# Swaps in an antibody Fv modelled against KhpA

The target is the RNA-binding protein KhpA from Candidatus Schekmanbacteria: MKELIQIIVQKLVDKPEEVNISITESESTAIIEISVAKDELGLVIGKKGRIINSIRNIMNAVGRKNRKKVIVGIKE

The starting Fv, numbered sequentially along each chain, is: VH: QVQLQESGPGLVKPSETLSLTCTVSGGSNPLSGKILGWIRQPPGKGLEWIGSIFDKDSPDYNPSLKSRVTISVDTSKNQFSLKMNSMTAADTAVYYCARNIDSSGGFIPLSYFHVLKYWGQGTLVTVSS VL: QSALTQPPSVSGAPGQRVAISCTGSSAKIGAGNDFHWYQQLPRTAPKLLIYGNDERPSGVPDRFSGSQSGTSASLVITGLQPEDEADYFCQSWDYSSDYSVFGTGTKVTVL

Structure prediction before any mutation:
């Protein structure tokens, strides 16, 4: 899960070395915090959240196979 | 606490332009990085989203209203505004302004983006000659 | 045009369970989107009740719960109280067309 998100986010930004993915997991929930260079938040969020919503939908599909609710967001 | 207050005329003549302002108070940056929206409710009917604006982005509008609606922001006054041209009796409604929820602990879940947490009390606008 | 359909009304006796459905089109609304719920007491502004399908803001009693499956969402009120008599609206953002859609609204009557 973490590796998949890291690859996706790193391909979306110009400073992939500044990408940090933090996951907090329980039996039923995974919380995914995405951190990138401050000037690149827009590349991950996308207009009106379109890109980060697509990332969340992919992660929810992965989490559903493992019976986990997935919460995706940006860490500032 | 974040508070929103609508202001503007309660009576508008047919064919004229409605102009409403929402003043946002509370917090250090009540408008910056927020979704700011206008919603209306005809008497006895449901809620209709008019449009919203995110920070520096272009506004999004309800397709059925887009041709006659303008939403703008004045960050120096902590205000955002609605203009609606060519008002008719069908536009008689309570008009609400609203804003999305704040982040918690520097973490912004995607589920918060379009959630309208803070609402004004609403202002009735009657279109009548 | 995207739409969110709710039953016009539901009713229950105090202490009972009621459920309100909210259904959208699979291609544009509901599929992978979050649903939010608002309570509107008579002559008041809407109040956020549930967001992100199932999250309760601080101050909302735990007898209110939400869920989502496919293009549908559900709001459940257990232990129905007289003060729960209100209108309830679902809402979702249509990412394909970039606009917000409110449900048609449901009046809850406490018998």
């Amino acid at each position: 899960m973490k590796e998949l998100i890291q690859i996706i986010v790193q391909k979306l930004v110009d400073k992939p070395e500044e990408v940090n993915i933090s996951i907090t997991e329980s039996e039923s929930t995974a919380i995914i915090e995405i951190s990138v260079a401050k000037d690149e938040l827009g590349l991950v969020i996308g207009k009106k959240g379109r890109i980060i919503n697509s990332i969340r939908n992919i992660m929810n599909a992965v989490g559903r196979k493992n019976r986990k609710k997935v919460i995706v967001g940006i860490k500032e | 606490q974040v508070q929103l207050q609508e202001s503007g005329p309660g009576l508008v003549k047919p064919s004229e332009t409605l102009s409403l302002t929402c003043t946002v108070s509370g917090g250090s940056n009540p408008l910056s990085g927020k979704i700011l929206g206008w919603i209306r409710q005809p008497p006895g009917k449901g809620l209709e989203w008019i449009g919203s604006i995110f920070d520096k982005d272009s506004p999004d509008y309800n397709p059925s209203l887009k041709s006659r609606v303008t939403i703008s922001v004045d960050t120096s006054k902590n205000q955002f505004s609605l203009k609606m041209n060519s008002m008719t009796a069908a536009d008689t409604a309570v008009y609400y302004c609203a804003r999305n929820i704040d982040s918690s602990g520097g973490f912004i879940p995607l589920s918060y983006f379009h959630v309208l947490k803070y609402w004004g009390q609403g202002t009735l606008v009657t279109v009548s000659s | 045009q995207s739409a969110l359909t709710q039953p016009p009304s539901v009713s229950g006796a105090p202490g009972q369970r009621v459920a309100i459905s909210c259904t959208g089109s699979s291609a544009k609304i509901g599929a992978g989107n979050d649903f939010h719920w608002y309570q509107q007491l008579p002559r008041t502004a809407p109040k956020l009740l549930i967001y992100g399908n199932d999250e309760r803001p601080s101050g909302v009693p735990d007898r209110f719960s939400g869920s989502q499956s496919g293009t549908s969402a559900s709001l459940v009120i257990t232990g129905l109280q007289p003060e729960d008599e209100a209108d309830y609206f679902c809402q979702s953002w249509d990412y394909s067309s970039d606009y917000s859609v409110f449900g048609t609204g449901t009046k809850v009557t406490v018998l």

Every structure and binding outcome here is a computational prediction, and none comes from an assay.

## Heavy L110I

If heavy L110I is introduced, predicted binding improves greatly. The starting Fv has no reliable placement on the target. In the mutant, heavy I110 in CDR-H3 rests against target helix residues I52, N53 and R56, and its backbone hydrogen-bonds to that of target V72. Isoleucine branches close to the backbone and favors extended conformations, which may help the loop pair with the target strand. This mutant becomes the running best.

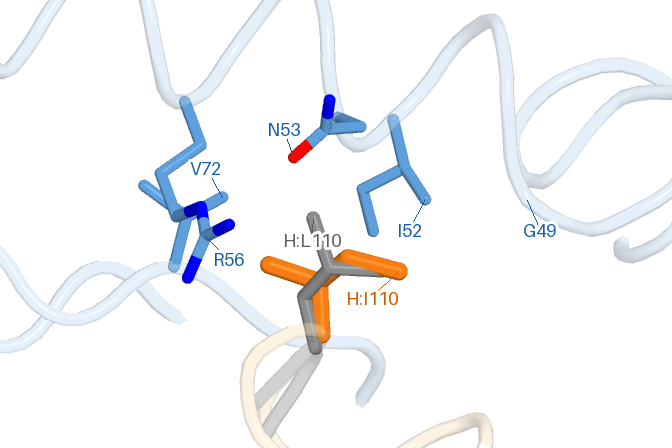
Heavy L110I, with the old side chain in gray, the new one in orange, and target G49, I52, N53, R56 and V72 in blue. In every panel, a dashed line is a polar contact in that particular model; only those that persist from model to model count as bonds in the text.

## Heavy G106E/H114D

Against the running best, heavy G106E/H114D is predicted to lose heavily on binding. In CDR-H3, heavy G106 pairs backbones with target E76, while heavy H114 lies against target K48 and hydrogen-bonds to its backbone. The mutant cannot be placed reliably. Lost glycine flexibility, repulsion from target E76 or removal of the histidine could each contribute, and neither swap is kept.

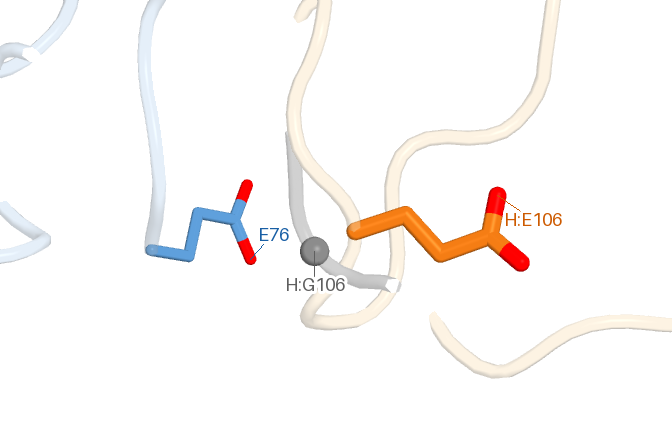
Heavy G106E beside target E76.

## Heavy G33N

What heavy G33N does, basically, is leave predicted binding about as it was. The CDR-H1 glycine has no consistent target contact, and asparagine only grazes target L41. So faint a touch probably adds little, and the running best stays.

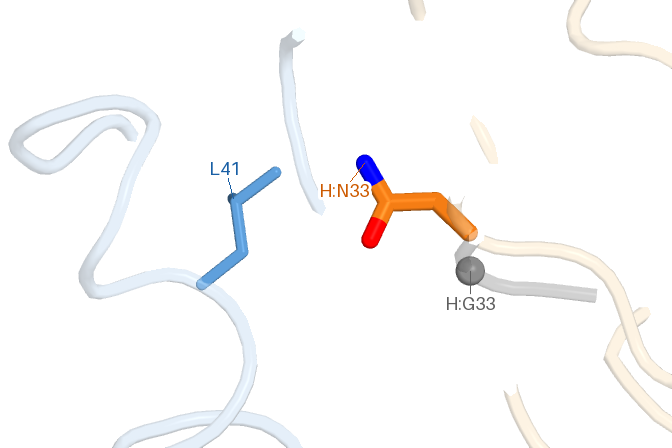
Heavy G33N beside target L41.

## Heavy S111E

If heavy S111E is tested, it is expected to come out far behind the running best. The CDR-H3 serine just brushes target R56, so glutamate looks like a natural partner for that positive charge. Yet the mutant has no dependable docked position, and the contacts do not explain why. The swap is set aside.

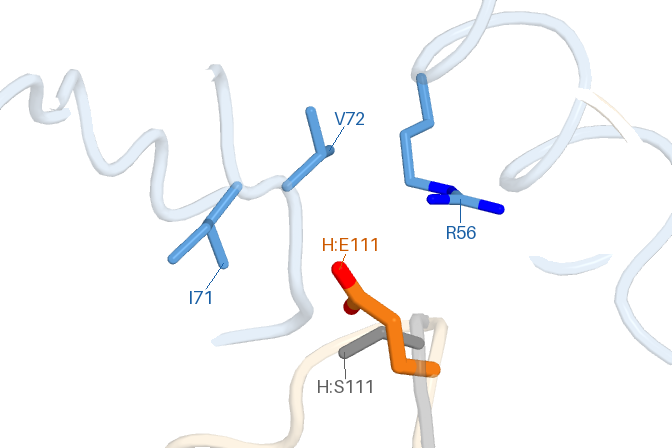
Heavy S111E with target R56, I71 and V72.

## Heavy P59D/light W93V

Heavy P59D/light W93V leaves the modelled hold on the target tighter. In CDR-H2, heavy P59 only skims target K48, whereas heavy D59 forms a salt bridge with target K47 and a hydrogen bond between its own backbone and that of target K48. Aspartate offers this basic loop both a negative charge and the backbone NH that proline lacks. In CDR-L3, light W93 lies against target K48, but valine makes no lasting contact.

The whole Fv also shifts. Heavy F54 gains contact with target L41 and G42, and heavy D55 hydrogen-bonds to the target G42 backbone. Salt bridges disappear between heavy D60 and target K48, light D34 and target R56, and light D54 and target K69. Neither swap can take sole credit, and both enter the running best.

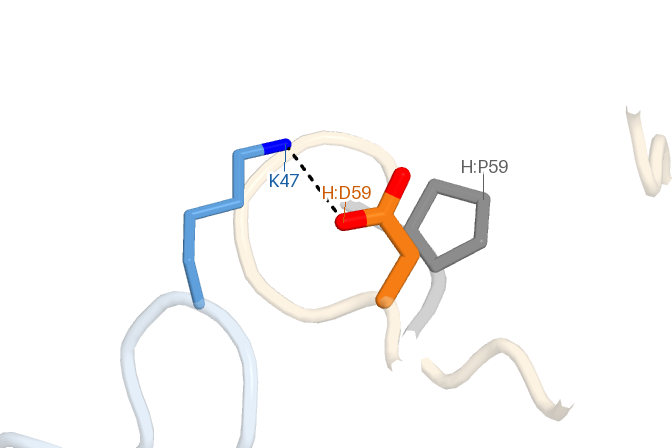
Heavy P59D near target K47, with the old binder laid onto the new pose.

## Heavy S58N

If heavy S58N is introduced, binding is predicted to weaken. The CDR-H2 serine nestles against target G42 and I45 and hydrogen-bonds to the target G46 backbone. Asparagine bonds to the backbones of target G46 and K48 and leans on target K47 instead. Its neighbors suffer: heavy D55 and D57 let go of target G42, and heavy K56 loses its backbone hydrogen bond to target K47. The larger side chain seems to unseat the loop, so serine stays.

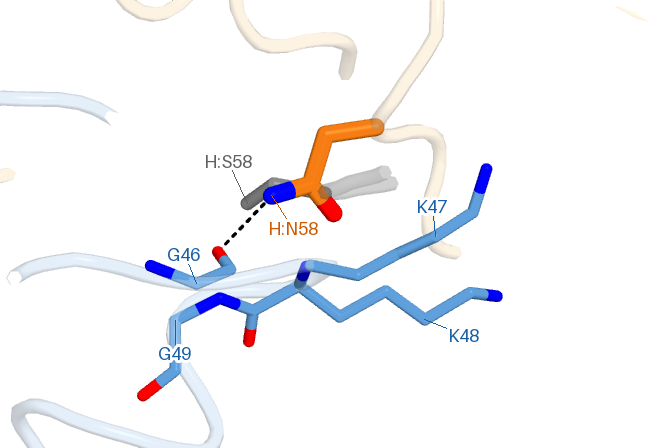
Heavy S58N with target G46, K47, K48 and G49, the old binder laid onto the new pose.

## Heavy S58Q

Against the running best, heavy S58Q loses on predicted binding. Glutamine gives up serine's hydrogen bond and only brushes target G42, G46 and K47. Heavy D60 regains its salt bridge with target K48, but heavy F54 and D55 lose target G42, and heavy K56 loses its bond to target K47. This again suggests limited room beside the target backbone, and the swap is dropped.

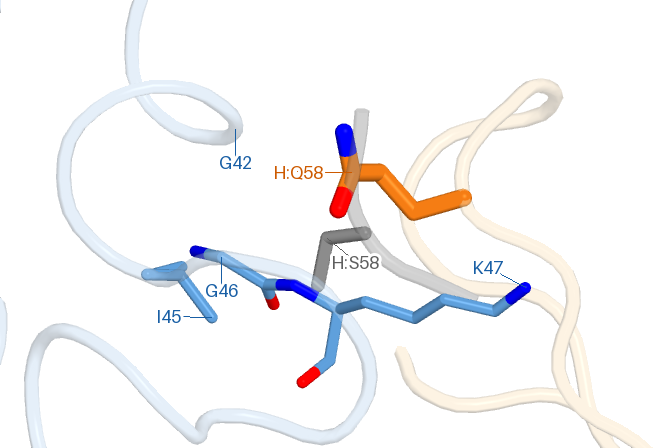
Heavy S58Q with target G42, I45, G46 and K47.

## Heavy I108R/I110L

What heavy I108R/I110L does is sharply reduce predicted binding. Both CDR-H3 positions keep their backbone bonds, to target I74 and V72 respectively, and leucine meets the same helix residues as isoleucine. Elsewhere, light D98 loses contact with target K48 and R50.

These changes hardly explain so large a drop. Arginine may suit the hydrophobic strand poorly, and leucine undoes an earlier gain, but their shares cannot be separated. Both isoleucines stay.

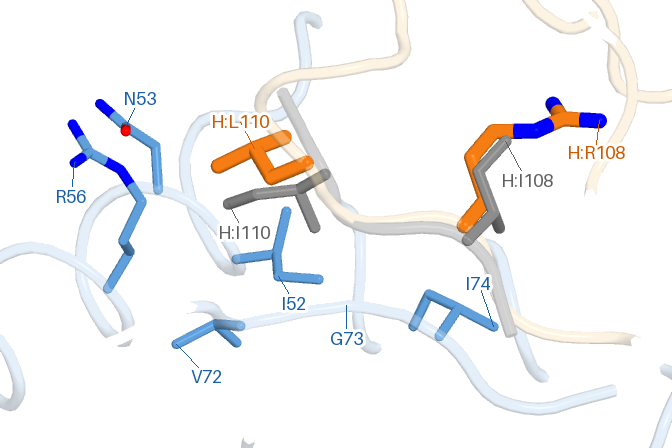
Heavy I108R/I110L with target I52, N53, R56, V72, G73 and I74.

## Heavy P109I

If heavy P109I is tested, the prediction puts it far behind the running best. Heavy P109 sits against target I71, between the isoleucines that pair with the target strand. With the swap, no reliable complex emerges. Proline's ring may hold CDR-H3 in a shape that hydrophobicity alone cannot supply, and it is retained.

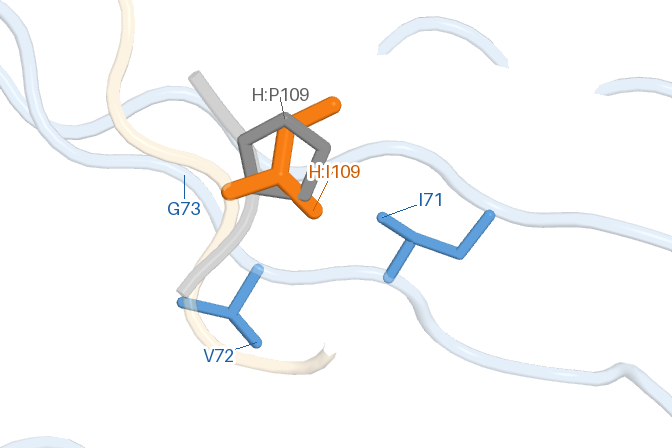
Heavy P109I with target I71, V72 and G73.

## Heavy S111E, revisited

On the current running best, heavy S111E leaves the predicted hold tighter. Serine has no persistent contact here, while glutamate forms a salt bridge with target R56. Heavy I110 trades contact with target N53 for target V72, heavy P109 eases off target I71, and light D98 leaves target R50.

The same swap fares very badly before heavy P59D/light W93V is in place. Plausibly, the shift that accompanies that pair lets the charges meet productively. A swap's value depends on its background, and this time it is carried forward.

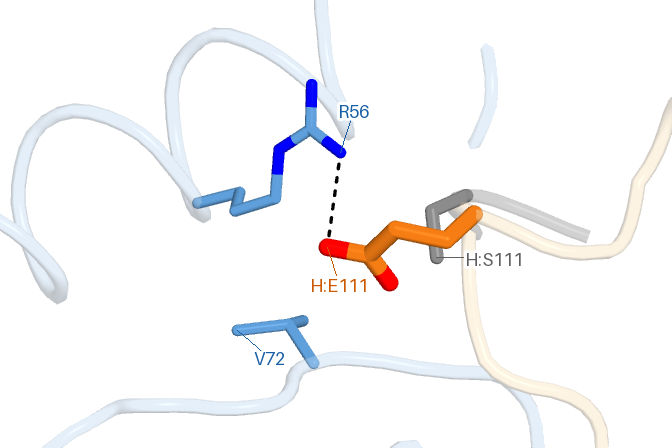
Heavy S111E with target R56 and V72.

## Heavy S58N, revisited

If heavy S58N is introduced now, modelled binding again weakens. Asparagine keeps the hydrogen bond to the target G46 backbone but loses serine's snug fit against target G42 and I45. Heavy D55, K56 and D57 shed the same contacts as before, suggesting a local problem that the CDR-H3 change does not relieve. Serine stays.

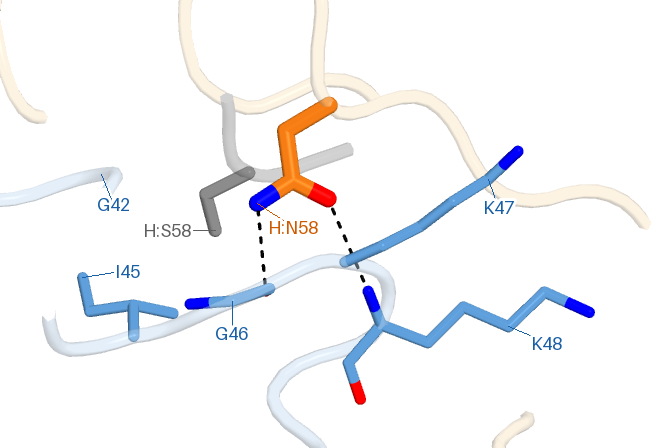
Heavy S58N with target G42, I45, G46, K47 and K48.

## Heavy S58Y/S103N

Against the running best, heavy S58Y/S103N is expected to lose on binding. Tyrosine spreads over target G42, G46 and K47, bonding to the backbone of G42 instead of G46. Heavy K56 loses its bond to target K47, and heavy D57 leaves target G42 and L43. In CDR-H3, heavy S103 hydrogen-bonds to target E76, which asparagine scarcely reaches. Either site could account for the decline, and neither swap is kept.

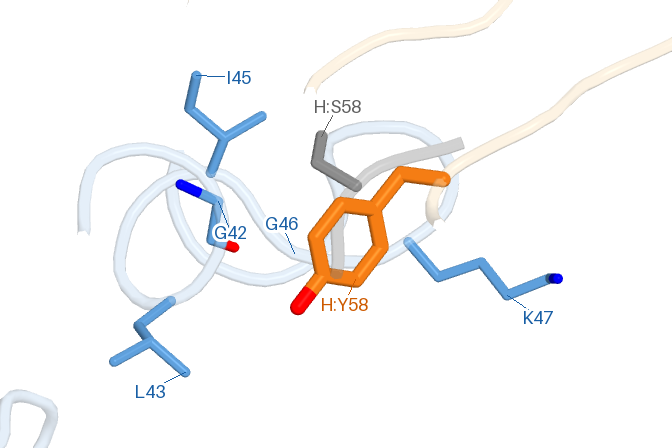
Heavy S58Y with target G42, L43, I45, G46 and K47.

## Heavy D55S

Basically, heavy D55S leaves computed binding where it was. The CDR-H2 aspartate hydrogen-bonds to the target G42 backbone, while serine merely grazes that residue. This bond therefore looks dispensable, and its loss alone is unlikely to explain the heavy S58 mutants. The running best keeps aspartate.

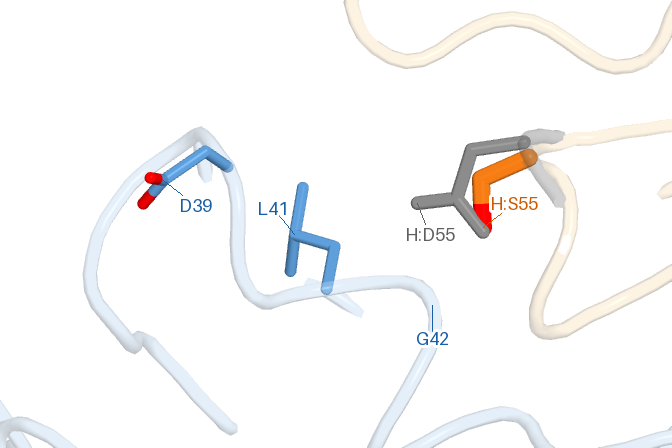
Heavy D55S with target D39, L41 and G42.

## Light V93Y

If light V93Y is tested, it is predicted to finish far behind the running best. Valine has no stable target contact, and tyrosine only skims target K48. Heavy D60, P109 and I110 recover earlier contacts with target K48, I71 and N53, respectively, but heavy D55, K56 and D57 lose theirs with target G42 and K47. A bulky ring here may disturb CDR-H2 indirectly, which would also fit the earlier gain when tryptophan is removed. Valine stays.

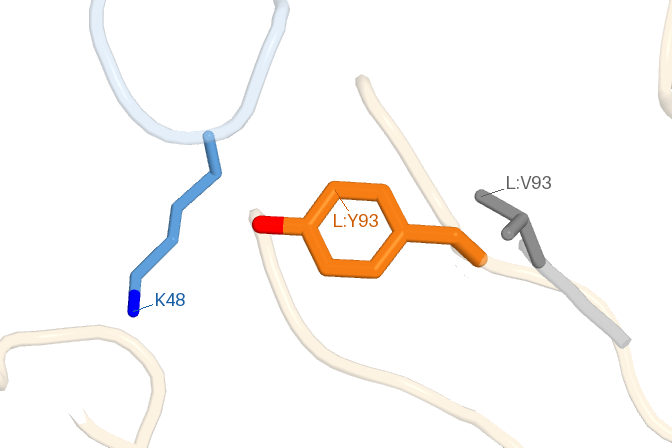
Light V93Y beside target K48.

## Heavy S58N/D60N

Heavy S58N/D60N leaves the predicted hold about as it was. Heavy N58 makes only glancing contact with target G42, G46 and K47, and the familiar losses at heavy D55, K56 and D57 recur. Heavy N60 rests on target K48 as aspartate does, while heavy E111 settles against target R56.

Since heavy S58N alone loses on this background, heavy D60N appears to offset it, though the contacts do not clearly show how. The running best is unchanged.

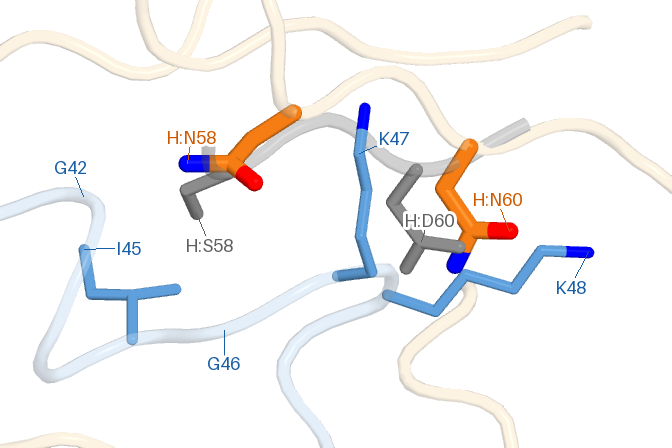
Heavy S58N/D60N with target G42, I45, G46, K47 and K48.

## Heavy G33N/I35F

If heavy G33N/I35F is introduced, predicted binding improves. Neither original CDR-H1 residue consistently reaches the target. Now heavy N33 meets target E76, and heavy F35 lies against target I45. Heavy F54 also gains target I74, while heavy F107 loses target I71.

The phenylalanine plausibly extends the hydrophobic contact over the helix. Heavy G33N alone ties on an earlier background, but that does not establish which swap matters here. Both join the running best.

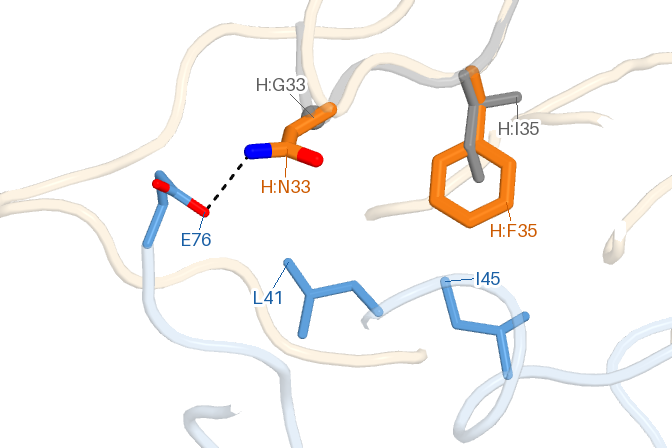
Heavy G33N/I35F with target L41, I45 and E76.

## Light Y95Q

Against the running best, light Y95Q is predicted to tie on binding. The CDR-L3 tyrosine only brushes target N53 and R56, and glutamine has no sustained contact. Little seems to depend on this peripheral ring, and the swap is not adopted.

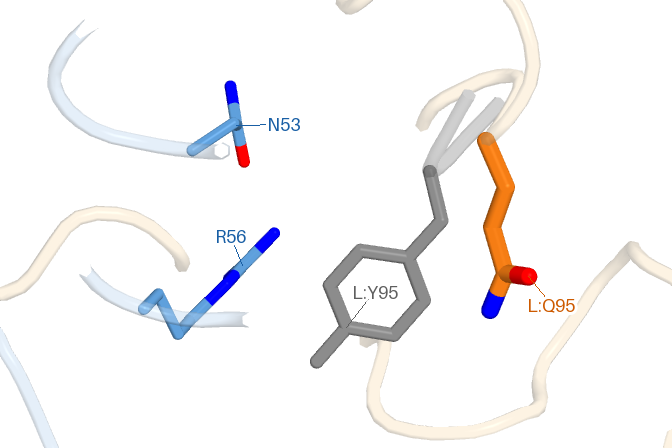
Light Y95Q with target N53 and R56.

## Heavy K56D/P109I

What heavy K56D/P109I does is greatly reduce modelled binding. The backbone hydrogen bond from heavy K56 to target K47 vanishes, and aspartate finds no steady partner despite the target's lysines. Heavy I109, like the proline at this stage, only skims target I71, V72 and G73.

The Fv shifts, adding a salt bridge from heavy D59 to target K48 and bringing heavy F107 and I108 against target K75 and E76. Meanwhile, heavy F35 loses target I45, and heavy F54 loses target L41 and G42. The earlier result for heavy P109I makes it a suspect, without clearing heavy K56D. Neither is kept.

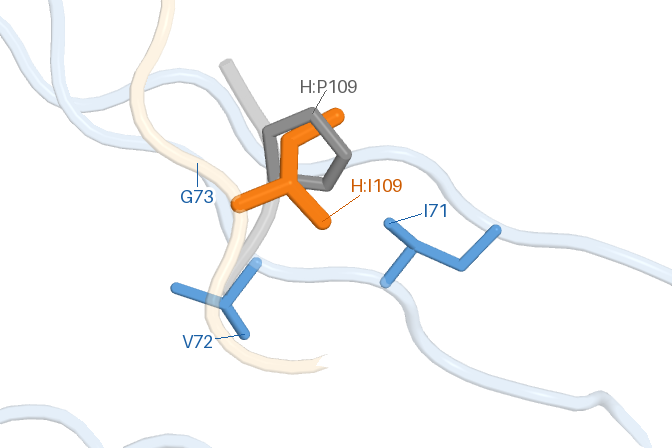
Heavy P109I with target I71, V72 and G73.

## What KhpA wants from a binder

The best design overall carries heavy G33N/I35F/P59D/L110I/S111E and light W93V. Its modelled interface is confident, and its predicted binding is far better than that of the start.

Its sequence is: VH: QVQLQESGPGLVKPSETLSLTCTVSGGSNPLSNKFLGWIRQPPGKGLEWIGSIFDKDSDDYNPSLKSRVTISVDTSKNQFSLKMNSMTAADTAVYYCARNIDSSGGFIPIEYFHVLKYWGQGTLVTVSS VL: QSALTQPPSVSGAPGQRVAISCTGSSAKIGAGNDFHWYQQLPRTAPKLLIYGNDERPSGVPDRFSGSQSGTSASLVITGLQPEDEADYFCQSVDYSSDYSVFGTGTKVTVL

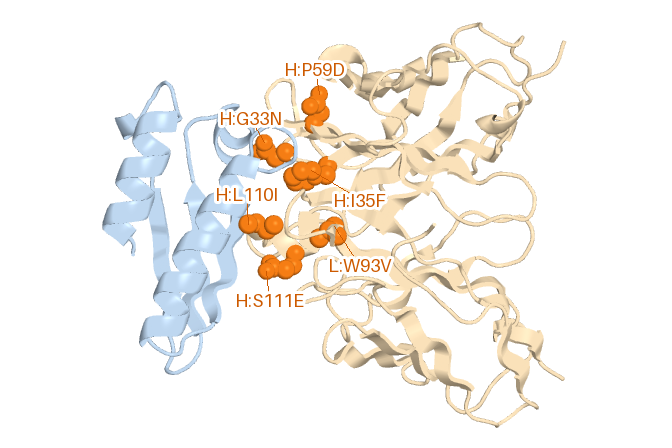
The final complex, with the target in pale blue, the binder in pale orange, and side chains that differ from the start as orange spheres.

The predictions favor a CDR-H3 that runs along the target strand, with heavy G106, I108 and I110 pairing backbones with target E76, I74 and V72. They prefer proline at heavy 109 and isoleucine over leucine at heavy 110. Glutamate at heavy 111 complements target R56, but helps only once heavy P59D/light W93V is present.

Around target L41 to K48, they favor aromatic heavy F35 and F54 over the hydrophobic helix surface, a small serine at heavy 58, and acidic heavy D59 facing target K47. Heavy N33 adds contact with target E76, and a compact valine suits light 93. The support for heavy N33, F35 and D59 comes from paired swaps.

The predictions argue against enlarging heavy S58 on its own, putting tyrosine at light 93, or exchanging heavy P109 for isoleucine. Mutants that add charge at heavy 106, 108 or 114 also fare badly, though always with a second swap. Throughout, they favor new contacts that leave the neighboring loops seated on the target.